# Fitting a minibinder to a bacterial NAD-binding protein

How does a binder grip a surface where glycines leave backbone exposed and greasy side chains sit beside charged ones? It must cover nonpolar patches without stranding the polar groups around them. That is the problem posed by this mostly helical site on an NAD-binding protein from Bifidobacterium psychraerophilum.

Target sequence: MDAISKKLVHCGAQVGDGTAVKLACNLWLGCITAAACQSVKVLERQHVNPQLFLDVIAGGTSDSPYAHIKGGKAISEDYSPQFEVSALEKDLSLMKSVMESVGFRSDLLSLVMDLYAQSDDKGHAHDDISAVATSFE

Starting minibinder: MSRFEEVYRLAEETKSLAEEGGDPFIVAAAEFFMEQLDLAEEVADEDPELLEEAIDDADWFVRNMRPVAEQLYEEARRNQ

All structures and binding effects here are inferred by computation, not observed in experiments. The 80-residue binder meets the target with helices 2 and 3. Each mutant carries swaps in the incumbent, the best design so far, and is compared with it. Residues belong to the binder unless assigned to the target.

## V43I and M65Y

What do V43I and M65Y do? Predicted affinity is lower. In helix 2, I43 reaches target V15, where valine had no steady contact. In helix 3, Y65 rests against target L29, which methionine only grazed. These added contacts do not explain the decline, and the starting design stays.

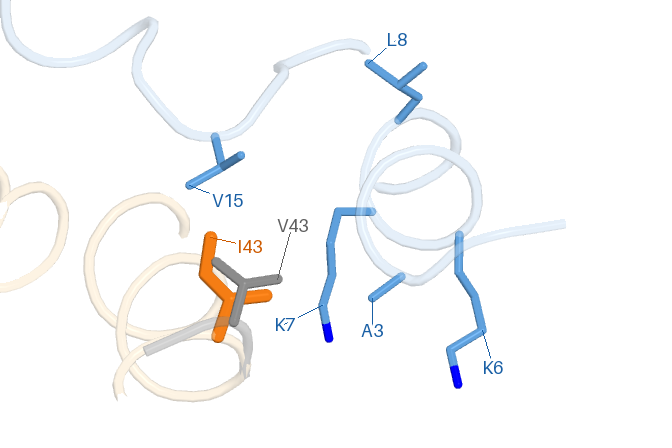
V43I near target K7, L8 and V15, with the old side chain gray, the new one orange and target residues blue. Throughout, dashed lines are the polar contacts of just the one model drawn; the text goes by what most predictions agree on, which may be fewer bonds.

## L39Q and L72A

How do L39Q and L72A fare? They are predicted to be very damaging, leaving no reliable bound structure. L39 in helix 2 covered target V15, and L72 in helix 3 covered target I69. A polar amide and a small methyl may weaken both greasy contacts at once.

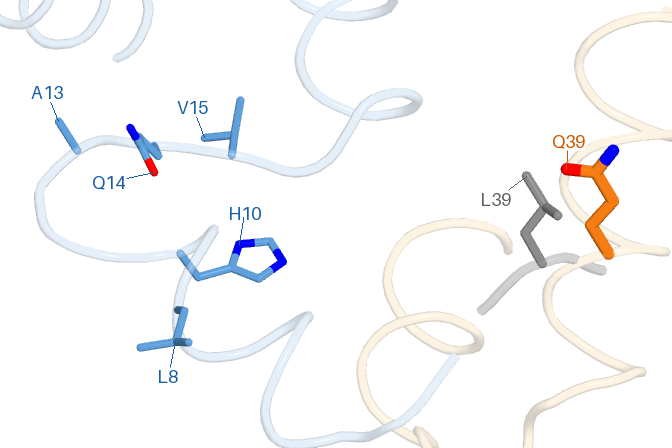
L39Q near target Q14 and V15.

## F32M, L39F and A40N

What follows from F32M, L39F and A40N? Predicted affinity is much lower, and the binder's placement becomes uncertain. F32 lay against target D17, G18 and V21, while L39 and, faintly, A40 met target V15. Extra bulk and polarity near that valine may be unwelcome, but the swaps cannot be separated.

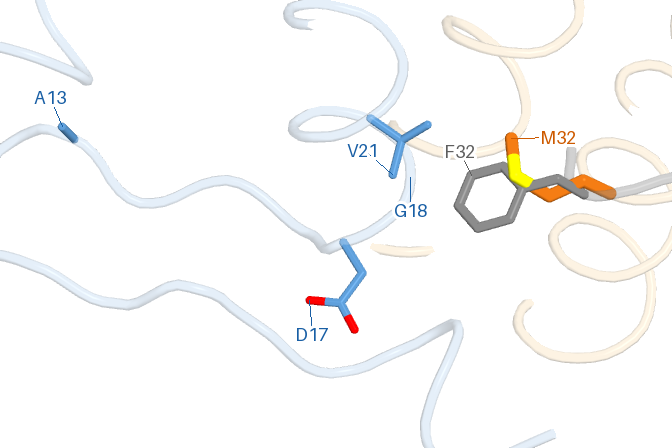
F32M near target D17, G18 and V21.

## Q36F and V68M

And Q36F with V68M? The pair is predicted to be severely damaging, with no dependable docking. Q36 in helix 2 hydrogen-bonded to the target backbone at Q14 and G16 through G18, which phenylalanine's ring cannot do. V68 in helix 3 nestled against target Y66 and I69, where methionine may be too long.

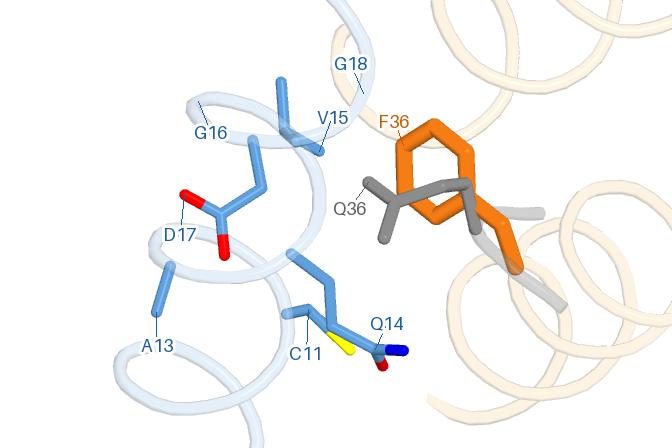
Q36F near target Q14, G16, D17 and G18.

## F33Q and E46K

What happens with F33Q and E46K, both in helix 2? Predicted affinity is far lower, and no trustworthy complex emerges. F33 covered target G18 and K22, whereas E46 had no steady partner. Losing a flat ring over glycine is a plausible cause, though the charge reversal could contribute.

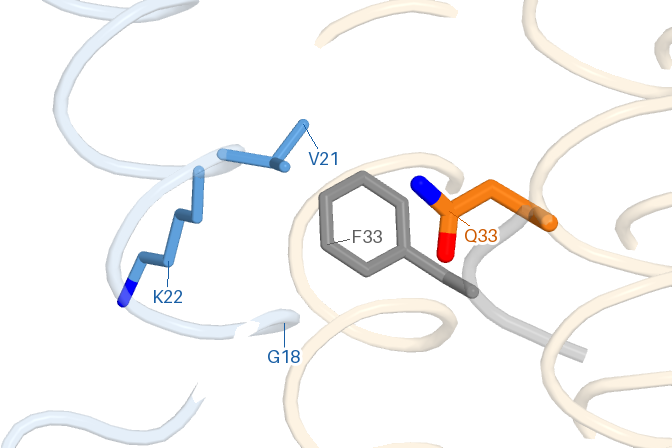
F33Q near target G18 and K22.

## E35W, L39Y and W60N

How does the mutant with E35W, L39Y and W60N compare? Its predicted affinity is much lower, its position unresolved. E35 had no stable contact, and L39 met target V15. In helix 3, W60 lay along target K22 and N26, hydrogen-bonding to the latter. Asparagine can also hydrogen-bond but offers little of that surface.

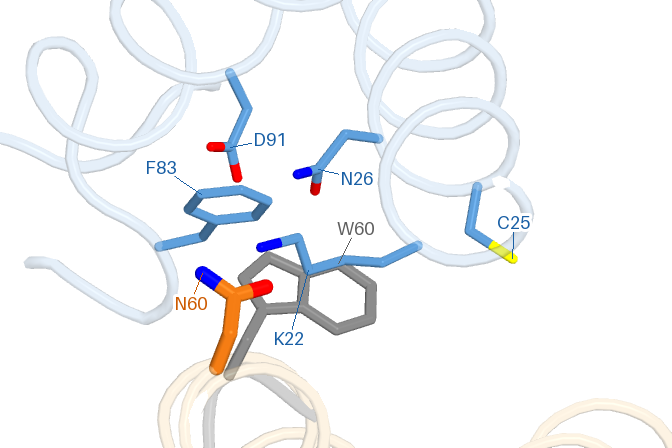
W60N, overlaid on the earlier design's pose, near target K22 and N26.

## E35G and N64V

What comes of E35G and N64V? They are predicted to be advantageous, and this mutant becomes the incumbent. Position 35 has no steady contact before or after. In helix 3, V64 meets target F83 as asparagine did. A nonpolar side chain probably suits that ring better, although either swap could be responsible.

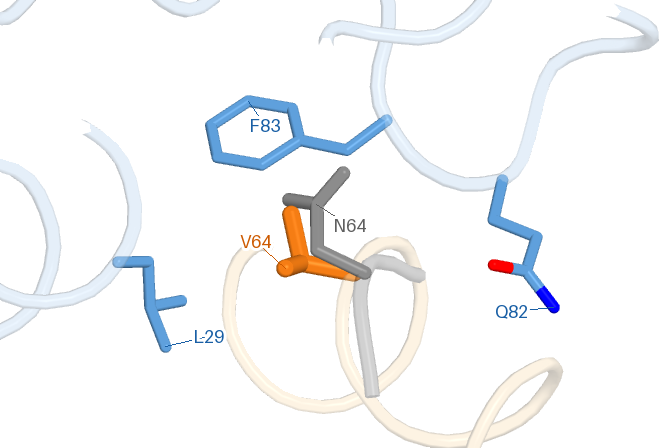
N64V near target Q82 and F83.

## W60V and P67L

What about W60V and P67L? Predicted affinity is sharply lower, without a credible binding arrangement. W60 spanned target K22, C25 and N26, and P67 in helix 3 touched target Q82. Valine lacks both tryptophan's reach and its hydrogen-bond donor, while removing proline may reshape the helix.

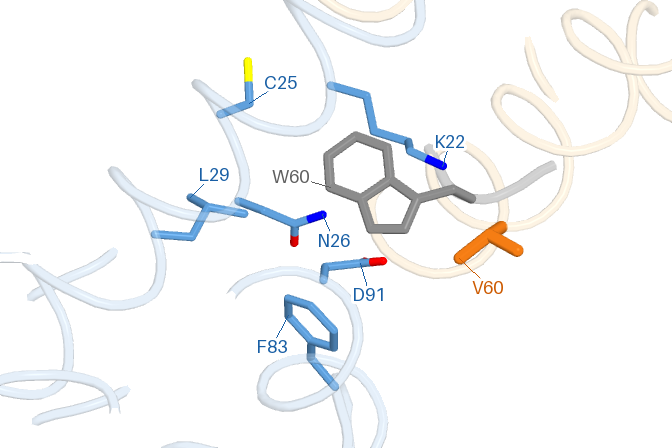
W60V, overlaid on the earlier design's pose, near target K22, C25 and N26.

## A28P and L39M

Do A28P and L39M make a difference? They are predicted to be tolerated, with little change, so the incumbent stays. Position 28 in helix 2 makes no lasting contact either way. M39 keeps leucine's contact with target V15, consistent with their similar size and greasiness.

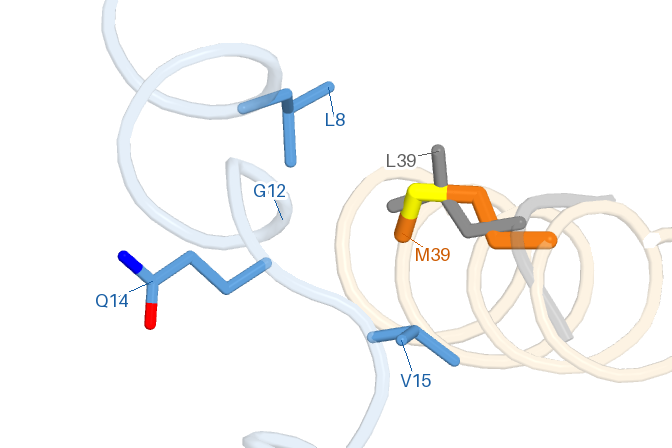
L39M near target Q14 and V15.

## Y8Q and Q36T

Where do Y8Q and Q36T lead? Predicted affinity is about the same, and neither is kept. Position 8 in helix 1 stays off the interface. T36 loses glutamine's backbone hydrogen bonds and only brushes target Q14 and V15. Meanwhile, L39 reaches target C11 and E42 forms a salt bridge with target K7, perhaps compensating.

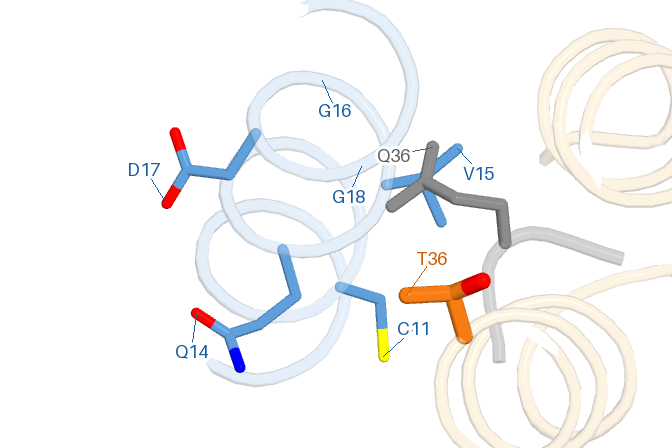
Q36T near target Q14, V15, G16 and G18.

## D23F and V64I

What is the effect of D23F and V64I? They are predicted to be tolerated, without displacing the incumbent. Loop position 23 loses a faint contact with target P65, and F32 gains one with target A13. I64 meets target F83 as valine did, so the extra carbon brings no evident benefit.

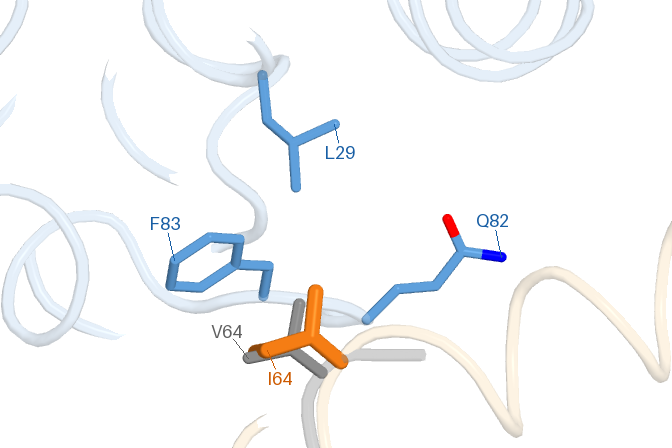
V64I near target L29 and F83.

## V64A and M65L

How do V64A and M65L perform? Predicted affinity is higher, making this the incumbent. A64 still touches target F83, and L65 settles against target L29, which methionine scarcely reached. F25 now also meets target L29, and W60 meets target F83. Shrinking one residue while reshaping its neighbour may let this hydrophobic cluster close up.

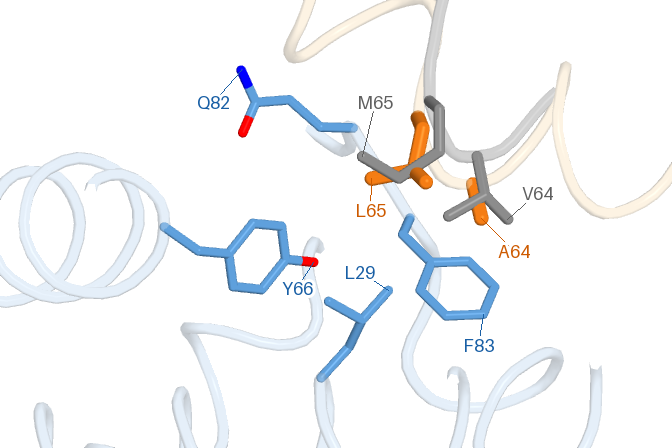
V64A and M65L near target L29, Y66 and F83.

## V43A and L65R

What do V43A and L65R bring? They are predicted to be highly damaging, and the model cannot place the binder reliably. V43 had no steady partner, but L65 lay against target L29. Arginine may be putting a charge into that greasy patch, though alanine's role is unknown.

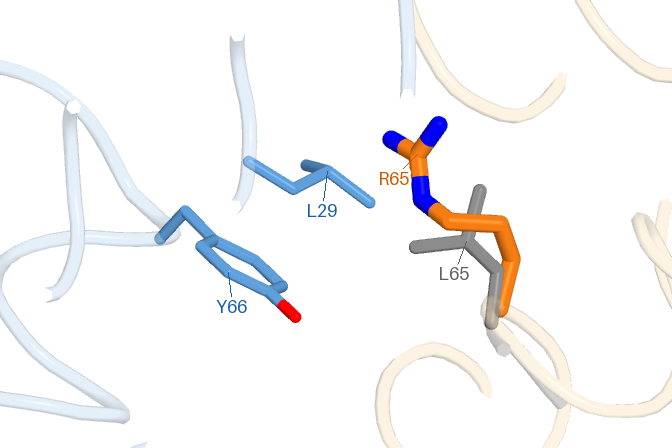
L65R near target L29 and Y66.

## Q36S, L39A and D57S

What results from Q36S, L39A and D57S? Predicted affinity is far lower. S36 loses the backbone hydrogen bonds and just skims target G18. A39 hardly reaches target V15, where leucine met it and target H10. In helix 3, S57 preserves aspartate's hydrogen bonds to target T19 but loses the salt bridge with target K22. Several supports thus weaken together.

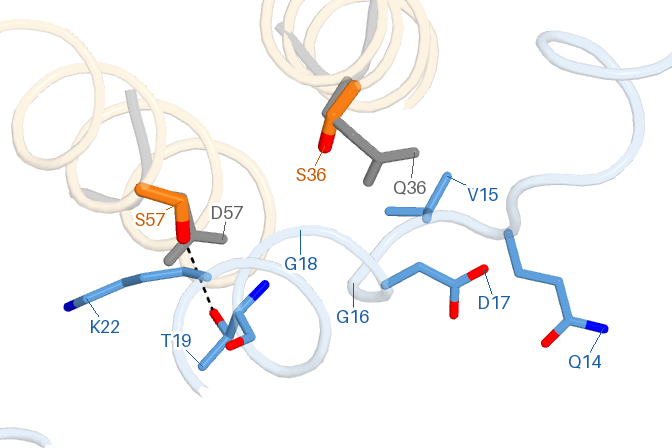
D57S and Q36S near target G18, T19 and K22.

## D47F and W60Q

How does D47F go with W60Q? The combination is predicted to be very damaging. Loop position 47, previously unengaged, now touches target L8. Q60 manages a hydrogen bond to target K22, whereas tryptophan covered target K22, C25, N26, L29 and F83. Helix 2 also trades contacts, with Q36 losing its bonds to target G16 and D17. The new contacts apparently cannot offset these losses.

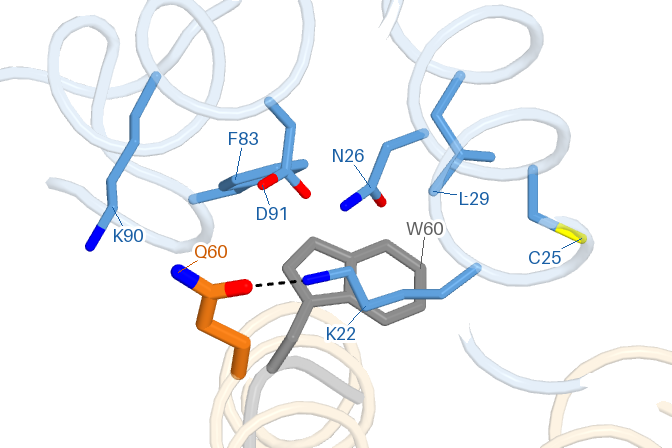
W60Q near target K22, N26, L29 and F83.

## F32L, Q36S and L39A

What do F32L, Q36S and L39A do together? They are predicted to be advantageous, giving a new incumbent. L32 retains the contacts with target G18 and V21. S36 trades backbone hydrogen bonds for contact with target V15, and A39 shifts from target H10 and V15 to C11 and Q14. G35's backbone now hydrogen-bonds to target Q14, and V43 reaches target L8 and C11.

Smaller side chains seem to let helix 2 sit closer, although W60 loses target C25 and F83, and D57 its bond to target T19's backbone. Q36S and L39A fared badly alongside D57S, so keeping aspartate, adding F32L, or both may explain the difference.

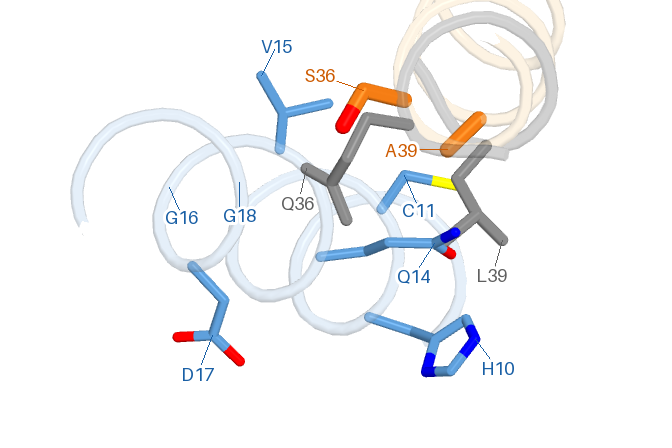
Q36S and L39A near target C11, Q14 and V15.

## A40D and R63T

What changes with A40D and R63T? Predicted affinity is much lower. A40 grazed target V15, while D40 forms a salt bridge with target K7. In helix 3, R63 brushed target Q82 and A87, and T63 brushes only the former. D57 regains its backbone bond, but L32 loses target G18, S36 loses target V15, and G35 loses its hydrogen bond. The salt bridge may come at the expense of helix 2's close fit.

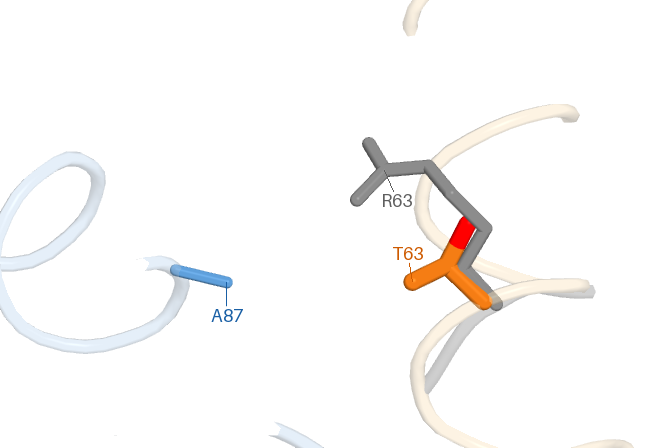
R63T near target A87.

## S36E, P67K and L72D

How do S36E, P67K and L72D turn out? They are predicted to be severely damaging, yielding no convincing complex. The original residues touched target V15, Q82 and I69, respectively. Each swap adds a charge, and the acids would be costly to bury against valine and isoleucine.

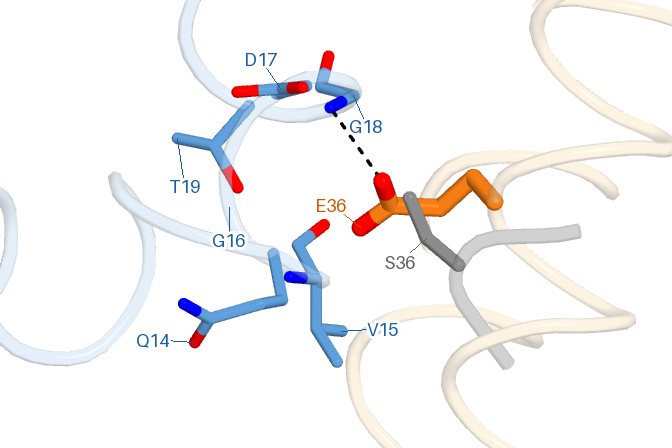
S36E near target V15, G16 and D17.

## What this target wants

The best design overall carries F32L, E35G, Q36S, L39A, N64A and M65L. Its interface is confidently modelled, and its predicted affinity is far higher than at the start.

Final sequence: MSRFEEVYRLAEETKSLAEEGGDPFIVAAAELFMGSLDAAEEVADEDPELLEEAIDDADWFVRALRPVAEQLYEEARRNQ

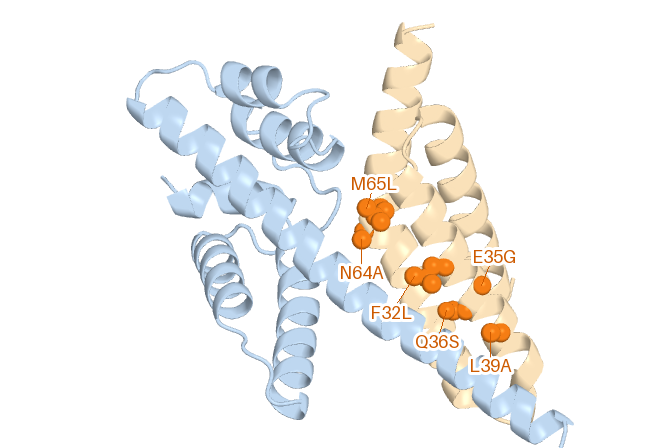
The final complex, with the target pale blue, the binder pale orange and side chains that differ from the start as orange spheres.

Along helix 2, the predictions favor small residues at 35, 36 and 39 against target C11, Q14 and V15, with nonpolar L32 and F33 over target G18. Along helix 3, they favor D57 pairing with target T19 and K22, and W60 covering target K22 and N26 while hydrogen-bonding to target N26 and D91. Compact nonpolar residues at 64, 65, 68 and 72 suit the region around target F83, L29, Y66 and I69.

Because the swaps came in groups, individual preferences remain inferences. The predictions argue against shrinking W60, placing aromatic bulk at 36 or 39, and bringing charge onto the greasy patches.